# Designing a Minibinder for a DUF3861 Protein

The site to be covered on this DUF3861 domain-containing protein from Desulfobaculum bizertense poses a problem of mixed chemistry. Leucines, phenylalanines and methionines lie among lysines, an arginine and an aspartate. A binder must bury the greasy surface without leaving polar groups stranded.

Target sequence: MKHTYRVALKELALSQKGAGRSLQFEFGSHDDVFAILERLSGNDALDEDTRAALIVGVKTLGSALLSNPKSPEMSQLLPHFKGLMMELKAVFTENP

Starting minibinder, 89 residues: GEEFEEALLLFSAAVADYGGFSENLDEALDALDAVIESARDEEDLDEEFAALDSALAEAFEDDPGAKEAFQDLLRDLREEGSFRVVEDQ

This is the structural model for those sequences.
């Protein structure tokens, strides 16, 4: 089943200017990102915020790369993305 | 060769992205690495594709829709037809 997500980023810390800036975008995935987060919630190696950042980060990155297959610059990133996914899966599955 | 390796890399990234965070995917990704290496060396790929097809079937054993989709894409890729990314449409 295809899922569509909306990501909202809002600046909380005050910068010199532009405090309170925000953006949002949507991405699709065949993964239920919330089910993945729930499945991994027993992992004590990482705190909840770090785990969410990693999972949401790689899912948004993957969506961007796979949605631009005609770009040679994006194609050059694909092996690195695959390697990152393998390493992250190892981190989440090797927990004592 | 020229576009073939590109299609293999895209397929590999799509498999890596779709599989979630399950350990069943590692063998499929290793088999994909073997196919890519053999393609770069311009060797016969029949054995590597057979290993990959079996590994995909195992990795997606519990997701028949994904298994069929990825095995169909692999078949199209082997015959040097168009590669279709698994996507929202």
């Amino acid at each position: 089943m295809k899922h569509t997500y909306r990501v909202a980023l809002k600046e909380l810390a005050l910068s010199q200017k532009g405090a309170g800036r925000s953006l949002q975008f949507e991405f699709g995935s065949h993964d239920d990102v919330f089910a993945i987060l729930e499945r991994l919630s027993g992992n004590d190696a990482l705190d909840e915020d770090t785990r969410a950042a990693l999972i949401v980060g790689v899912k948004t990155l993957g969506s961007a790369l796979l949605s631009n297959p005609k770009s040679p610059e994006m194609s050059q990133l694909l092996p690195h993305f695959k390697g990152l996914m393998m390493e992250l899966k190892a981190v989440f599955t090797e927990n004592p | 060769g020229e576009e073939f390796e590109e299609a293999l890399l895209l397929f590999s990234a799509a498999v890596a992205d779709y599989g979630g965070f399950s350990e069943n995917l590692d063998e499929a990704l290793d088999a994909l690495d073997a196919v890519i290496e053999s393609a770069r060396d311009e060797e016969d790929l029949d054995e590597e594709f057979a290993a990959l097809d079996s590994a995909l079937a195992e990795a997606f054993e519990d997701d028949p829709g994904a298994k069929e989709a990825f095995q169909d894409l692999l078949r199209d890729l082997r015959e040097e037809g168009s590669f279709r990314v698994v996507e929202d449409q």

The structures here are computed, so every effect on binding is a prediction and none is a measurement.

The binder initially presents its first helix, the following loop and part of its second helix. Each step applies several swaps to the best design so far, the incumbent, and is compared with it. Target residues are always labelled as such; all others are the binder's.

## Step 1: Positions 9, 13, 21 and 25

Swapping Leu9 to Phe, Ala13 to Glu, Phe21 to Met and Leu25 to Val is predicted to be damaging. The variant has no reliable placement, so only the old contacts offer clues. Leu9 and Ala13 rest on target Leu78, while loop residue Phe21 sits among target Ile36, Ile55, Leu88, Lys89 and Phe92. Adding charge to one greasy patch and withdrawing a ring from another could each be costly.

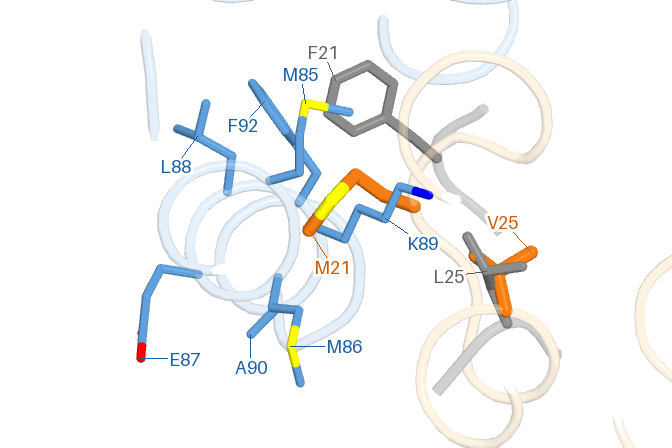
Phe21 to Met and Leu25 to Val, overlaid on the earlier pose near target Leu88, Lys89 and Phe92, with old side chains gray, new ones orange and target residues blue. Throughout, dashed lines are the polar contacts of just the one model drawn; the discussion ignores those that don't recur across predictions.

## Step 2: Positions 17 and 85

With Asp17 to Val and Val85 to Leu, the design is less likely to bind, by the model. Asp17, in the first helix, forms a salt bridge with target Lys59 and lies against target Leu66 and Phe81; Val85 touches target Pro69. Valine cannot pair with lysine and suits helices poorly, though no trustworthy complex emerges to test either explanation.

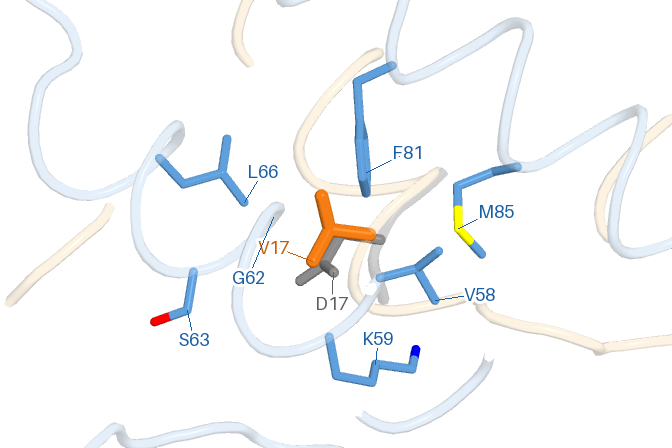
Asp17 to Val near target Lys59, Leu66 and Phe81.

## Step 3: Positions 9, 17 and 85

The combination of Leu9 to Asn, Asp17 to Asn and Val85 to Ile is predicted to be tolerated, with no clear gain, so the incumbent stays. Asn17 loses the salt bridge but keeps the packing and a backbone hydrogen bond to target Lys59. Positions 9 and 85 lose steady contact, while Ser12 gains packing on target Lys82. Negative charge at 17 appears dispensable.

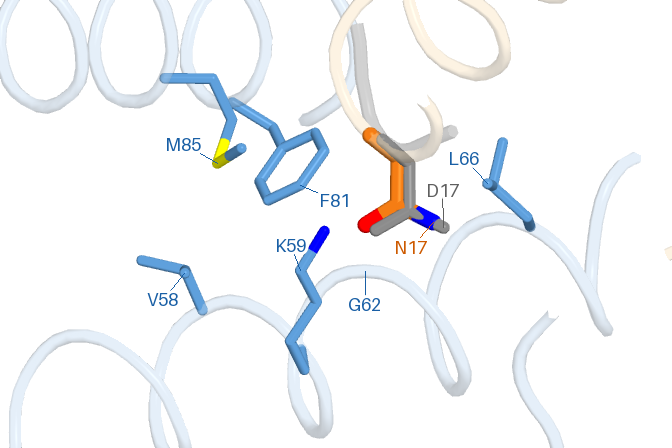
Asp17 to Asn beside target Lys59, Leu66 and Phe81.

## Step 4: Positions 6, 17, 25 and 85

Glu6 to Met, Asp17 to Ala, Leu25 to Gln and Val85 to Ile are together predicted to be harmful. The binding geometry becomes uncertain. Glu6 has no steady contact to lose, and Ile85 appeared in the tolerated variant. Suspicion falls on Ala17, perhaps too short for its site, and on replacing Leu25, although that leucine only grazes target Lys89.

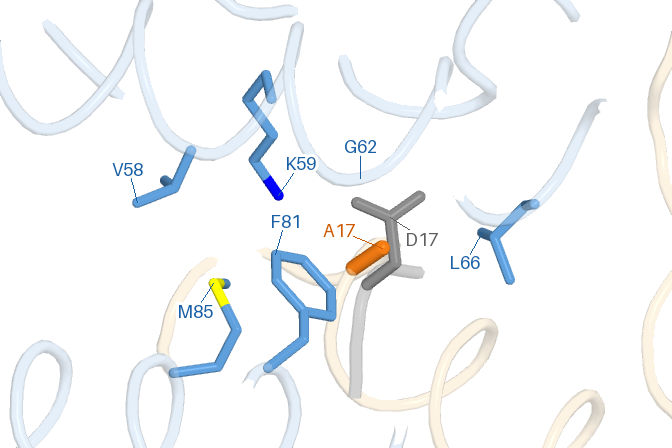
Asp17 to Ala near target Lys59, Gly62 and Phe81.

## Step 5: Positions 13 and 21

Changing Ala13 to Met and Phe21 to Trp is predicted to be damaging. Both swaps add bulk where the incumbent already fits against the target, at its Leu78 and in its pocket around Leu88 and Phe92. Crowding is plausible, but the model cannot place this variant convincingly.

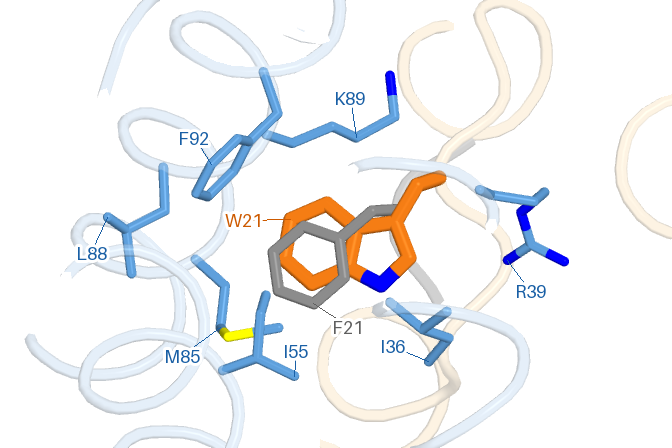
Phe21 to Trp among target Ile36, Ile55, Leu88 and Phe92.

## Step 6: Positions 13, 17, 25 and 87

A variant with Ala13 to Leu, Asp17 to Leu, Leu25 to Ile and Glu87 to Pro is less likely to bind, by the model, and has no dependable pose. Glu87 only brushes target His30. The new leucines enlarge position 13 and remove polarity beside target Lys59, so extra grease alone seems a poor recipe.

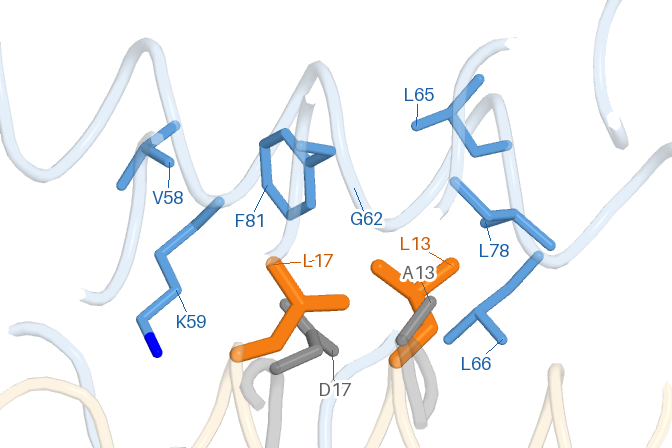
Asp17 to Leu and Ala13 to Leu near target Lys59, Leu66 and Leu78.

## Step 7: Positions 16, 18, 29 and 36

Swapping Ala16 to Ser, Tyr18 to Phe, Leu29 to Asn and Ile36 to Leu is predicted to be advantageous, and all four pass into the new incumbent. Ser16 adds packing on target Met85. Phe18 stays against target His30 and gains a backbone hydrogen bond to target Lys89. In the second helix, Asn29 trades leucine's packing on target Lys82 and Met86 for a side-chain hydrogen bond to that lysine; Leu36 makes no steady contact.

Gly19 also gains backbone hydrogen bonds to target Asp31 and Lys59. A better-seated loop may outweigh the costs: Asp17 and Asp33 lose their salt bridges, and Asp17 now sits near the like-charged target Asp31.

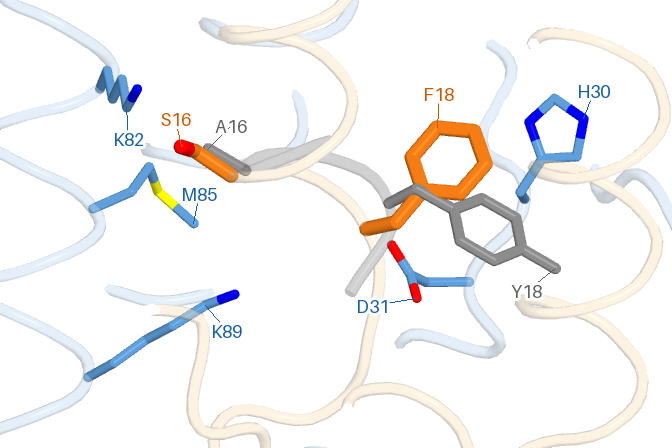
Ala16 to Ser and Tyr18 to Phe with target His30, Lys82, Met85 and Lys89.

## Step 8: Positions 17 and 18

Asp17 to Tyr with Phe18 to Arg makes the design far more likely to bind, by the model, and it becomes the incumbent. Tyr17 keeps the old packing, extends it to target Ser29, Lys59 and Gly62, and hydrogen-bonds to that serine and the lysine's backbone. Arg18 still lies against target His30 and forms a salt bridge with target Asp31.

Attraction thus replaces repulsion near that aspartate, while tyrosine offers a ring for the greasy surface and a hydroxyl for its polar edge. Either swap could drive the gain. Elsewhere, Glu23 gains a backbone hydrogen bond to target Lys89, and Phe21 loses touch with target Ile55.

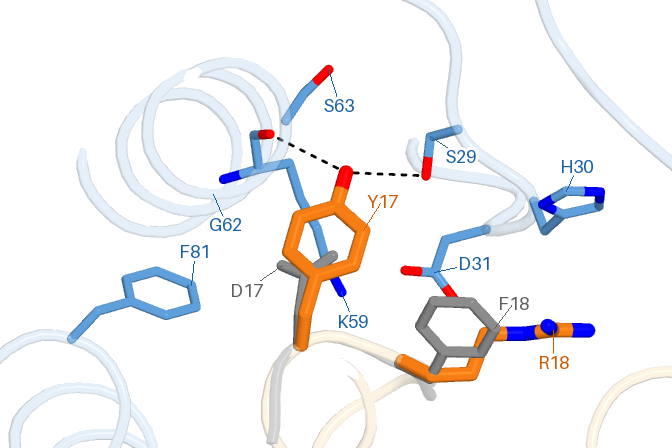
Asp17 to Tyr and Phe18 to Arg near target Ser29, His30, Asp31 and Lys59.

## Step 9: Positions 17, 18, 25 and 29

Tyr17 to Asn, Arg18 to Phe, Leu25 to Ser and Asn29 to Lys are jointly predicted to be very harmful. No credible complex results. The swaps remove the tyrosine ring and the charge facing target Asp31, and may set a lysine against target Lys82. Asn17 and Phe18 each appeared in viable designs earlier, so context probably matters.

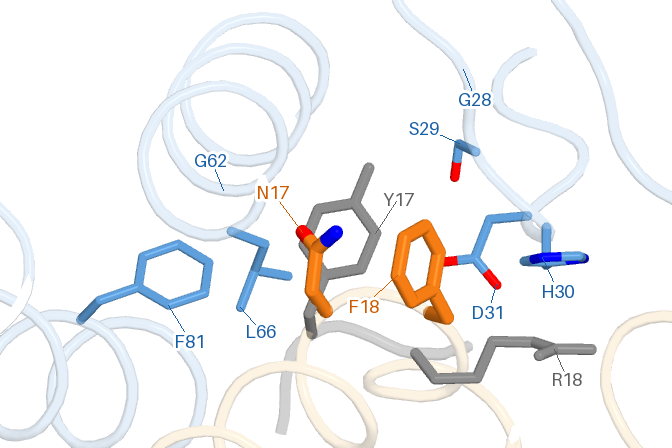
Tyr17 to Asn and Arg18 to Phe beside target Ser29, His30 and Asp31.

## Step 10: Positions 9, 20, 29 and 32

Changing Leu9 to Phe, Gly20 to Tyr, Asn29 to Tyr and Leu32 to Asn is predicted to be severely damaging, and leaves the pose unresolved. Gly20's backbone hydrogen-bonds to target Arg39, and tyrosine may not allow the same loop shape. Asn29's bond to target Lys82 is also at stake. Leu9 and Leu32 scarcely meet the target, though Leu32 could support the binder's fold.

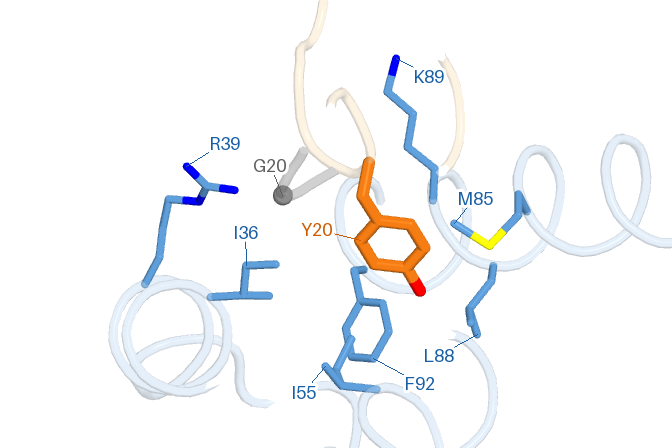
Gly20 to Tyr near target Ile36, Arg39 and Phe92.

## Step 11: Positions 6, 65 and 69

The swaps Glu6 to Arg, Gly65 to Asp and Ala69 to Asp are predicted to be helpful, and all are carried forward. None of these positions had a steady contact. Now Arg6 rests on target Ser75, while Asp65 and Asp69, in the fourth helix, graze target Met1 and His30, respectively. Asp33 regains its salt bridge to target Lys82, but Arg18 loses its own and Asn29 shifts from hydrogen bonding to packing. These mixed changes do not clearly explain the gain.

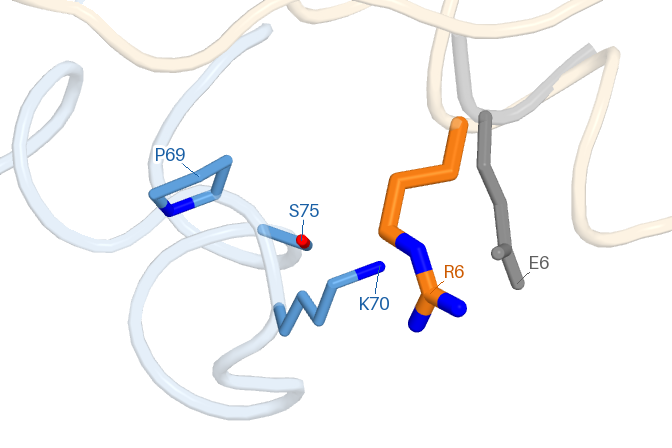
Glu6 to Arg near target Pro69, Lys70 and Ser75.

## Step 12: Positions 10, 18 and 22

With Leu10 to Phe, Arg18 to Phe and Ser22 to Asp, the design is far less likely to bind, by the model. Yet Phe10 adds target Leu66 to its neighbours, target Pro69 and Leu78; Phe18 still meets target His30; and Asp22 gains a salt bridge to target Arg39. The contacts do not explain the loss, a reminder that more contact need not mean a better design.

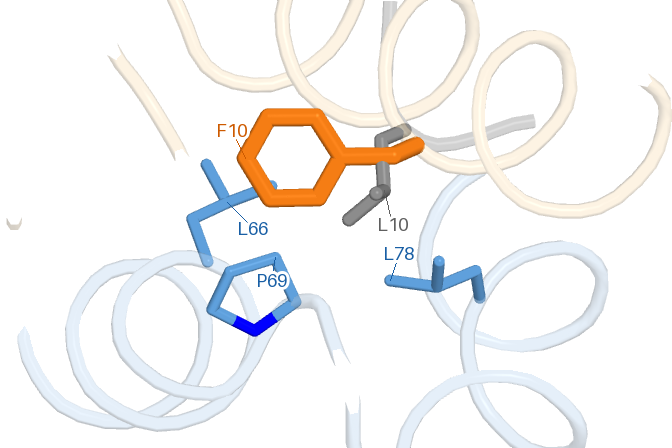
Leu10 to Phe against target Leu66, Pro69 and Leu78.

## Step 13: Positions 12, 16 and 18

Ser12 to Gly, Ser16 to Ala and Arg18 to Phe are predicted to be highly damaging as a set. The model finds no convincing arrangement. Ser12 normally hydrogen-bonds to target Lys82, and Ser16 packs on target Lys82 and Met85. This is also the third large setback involving loss of Arg18, which hints that its positive charge matters near target Asp31.

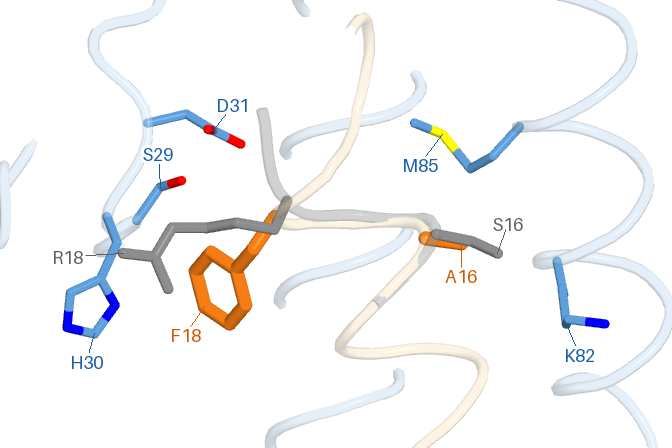
Arg18 to Phe and Ser16 to Ala with target His30, Asp31, Lys82 and Met85.

## Step 14: Positions 17 and 22

Pairing Tyr17 to Asp with Ser22 to Asp is predicted to be harmless but no better, so the incumbent stands. Asp17 gives up tyrosine's extra contacts and again approaches target Asp31, while keeping its packing on target Leu66 and Phe81. Asp22 forms a salt bridge with target Arg39. That may compensate, or Tyr17 may matter less than its contacts suggest. Asp22 now looks an unlikely sole culprit in step 12.

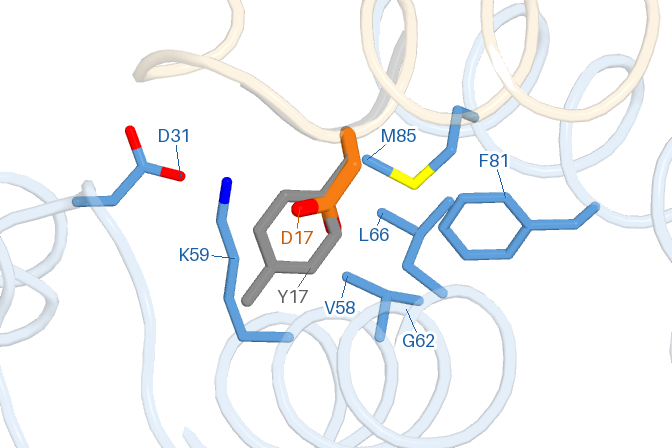
Tyr17 to Asp near target Asp31, Lys59, Leu66 and Phe81.

## Step 15: Positions 12 and 25

Swapping Ser12 to Gly and Leu25 to Val is predicted to be very harmful. Gly12 loses the hydrogen bond to target Lys82 and may loosen the helix; Val25 loses leucine's faint contact with target Lys89. New contacts, Phe21 with target Val58 and an Asp26 salt bridge to target Lys89, do not make up for it. Both positions were changed in earlier setbacks, so blame remains unassigned.

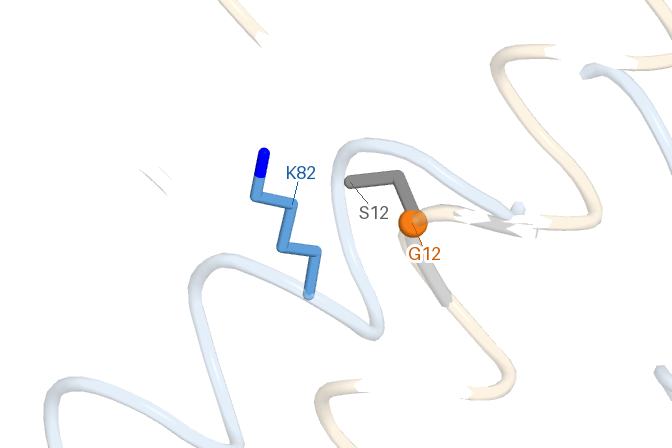
Ser12 to Gly beside target Lys82.

## Step 16: Positions 13, 21, 24 and 29

Ala13 to Pro, Phe21 to Tyr, Asn24 to Asp and Asn29 to Leu leave the design much less likely to bind, by the model, with no reliable pose. Proline may break the helix facing target Leu78, and tyrosine would bring a hydroxyl into Phe21's largely greasy pocket. Asn24 barely reaches target Lys89, and leucine at 29, beside target Lys82, was present at the start, making those swaps weaker suspects.

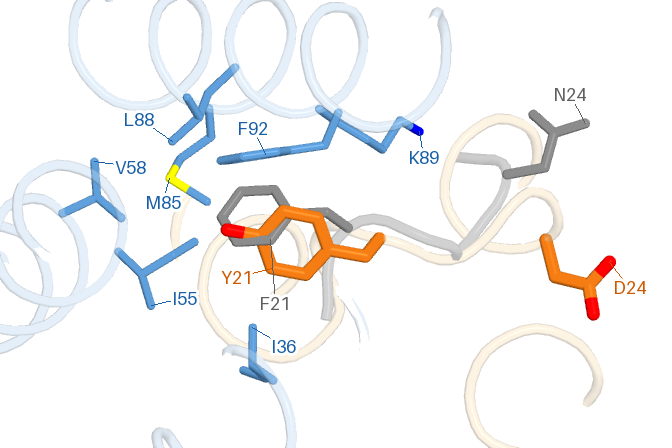
Phe21 to Tyr and Asn24 to Asp near target Ile36, Leu88, Lys89 and Phe92.

## The resulting design

The best design is the incumbent from step 11, combining the swaps of steps 7, 8 and 11. By the model, it is far more likely to bind than the start, and its interface is confidently predicted.

Final sequence: GEEFERALLLFSAAVSYRGGFSENLDEANDALDAVLESARDEEDLDEEFAALDSALAEAFEDDPDAKEDFQDLLRDLREEGSFRVVEDQ

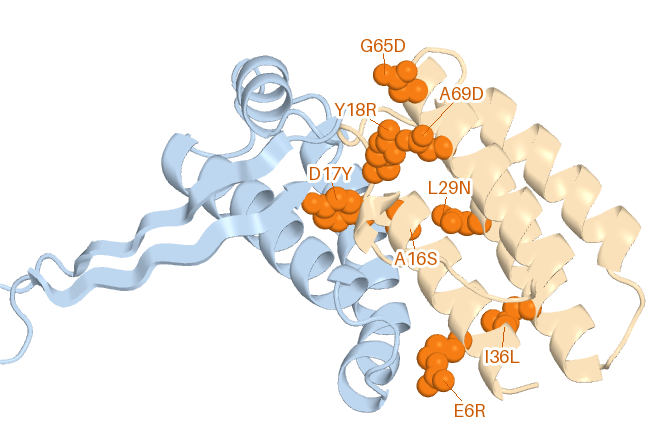
The final complex, with the target pale blue, the binder pale orange and side chains that differ from the start as orange spheres.

## What this target wants

Because no swap is tested alone, these preferences are inferences. The predictions favor Phe21 in the pocket of target Ile36, Met85, Leu88 and Phe92, a small Ala13 against target Leu78, and Leu10 beside target Pro69. At 17, they favor a side chain that both packs on target Leu66 and Phe81 and carries a polar group: tyrosine makes the richest contacts, though aspartate and asparagine can serve.

Around these, the predictions favor Arg18 near target His30 and Asp31, glycines at 19 and 20 for backbone hydrogen bonds, and polar Ser12, Ser16, Asn29 and Asp33 surrounding target Lys82. Arg6, Asp65 and Asp69 appear useful as a group at the rim.

They disfavor variants that enlarge position 13, replace Phe21, put a purely aliphatic residue at 17, or give up Ser12 or Arg18. Leu25 also seems worth keeping despite its slight contact, since every variant that replaces it fares worse.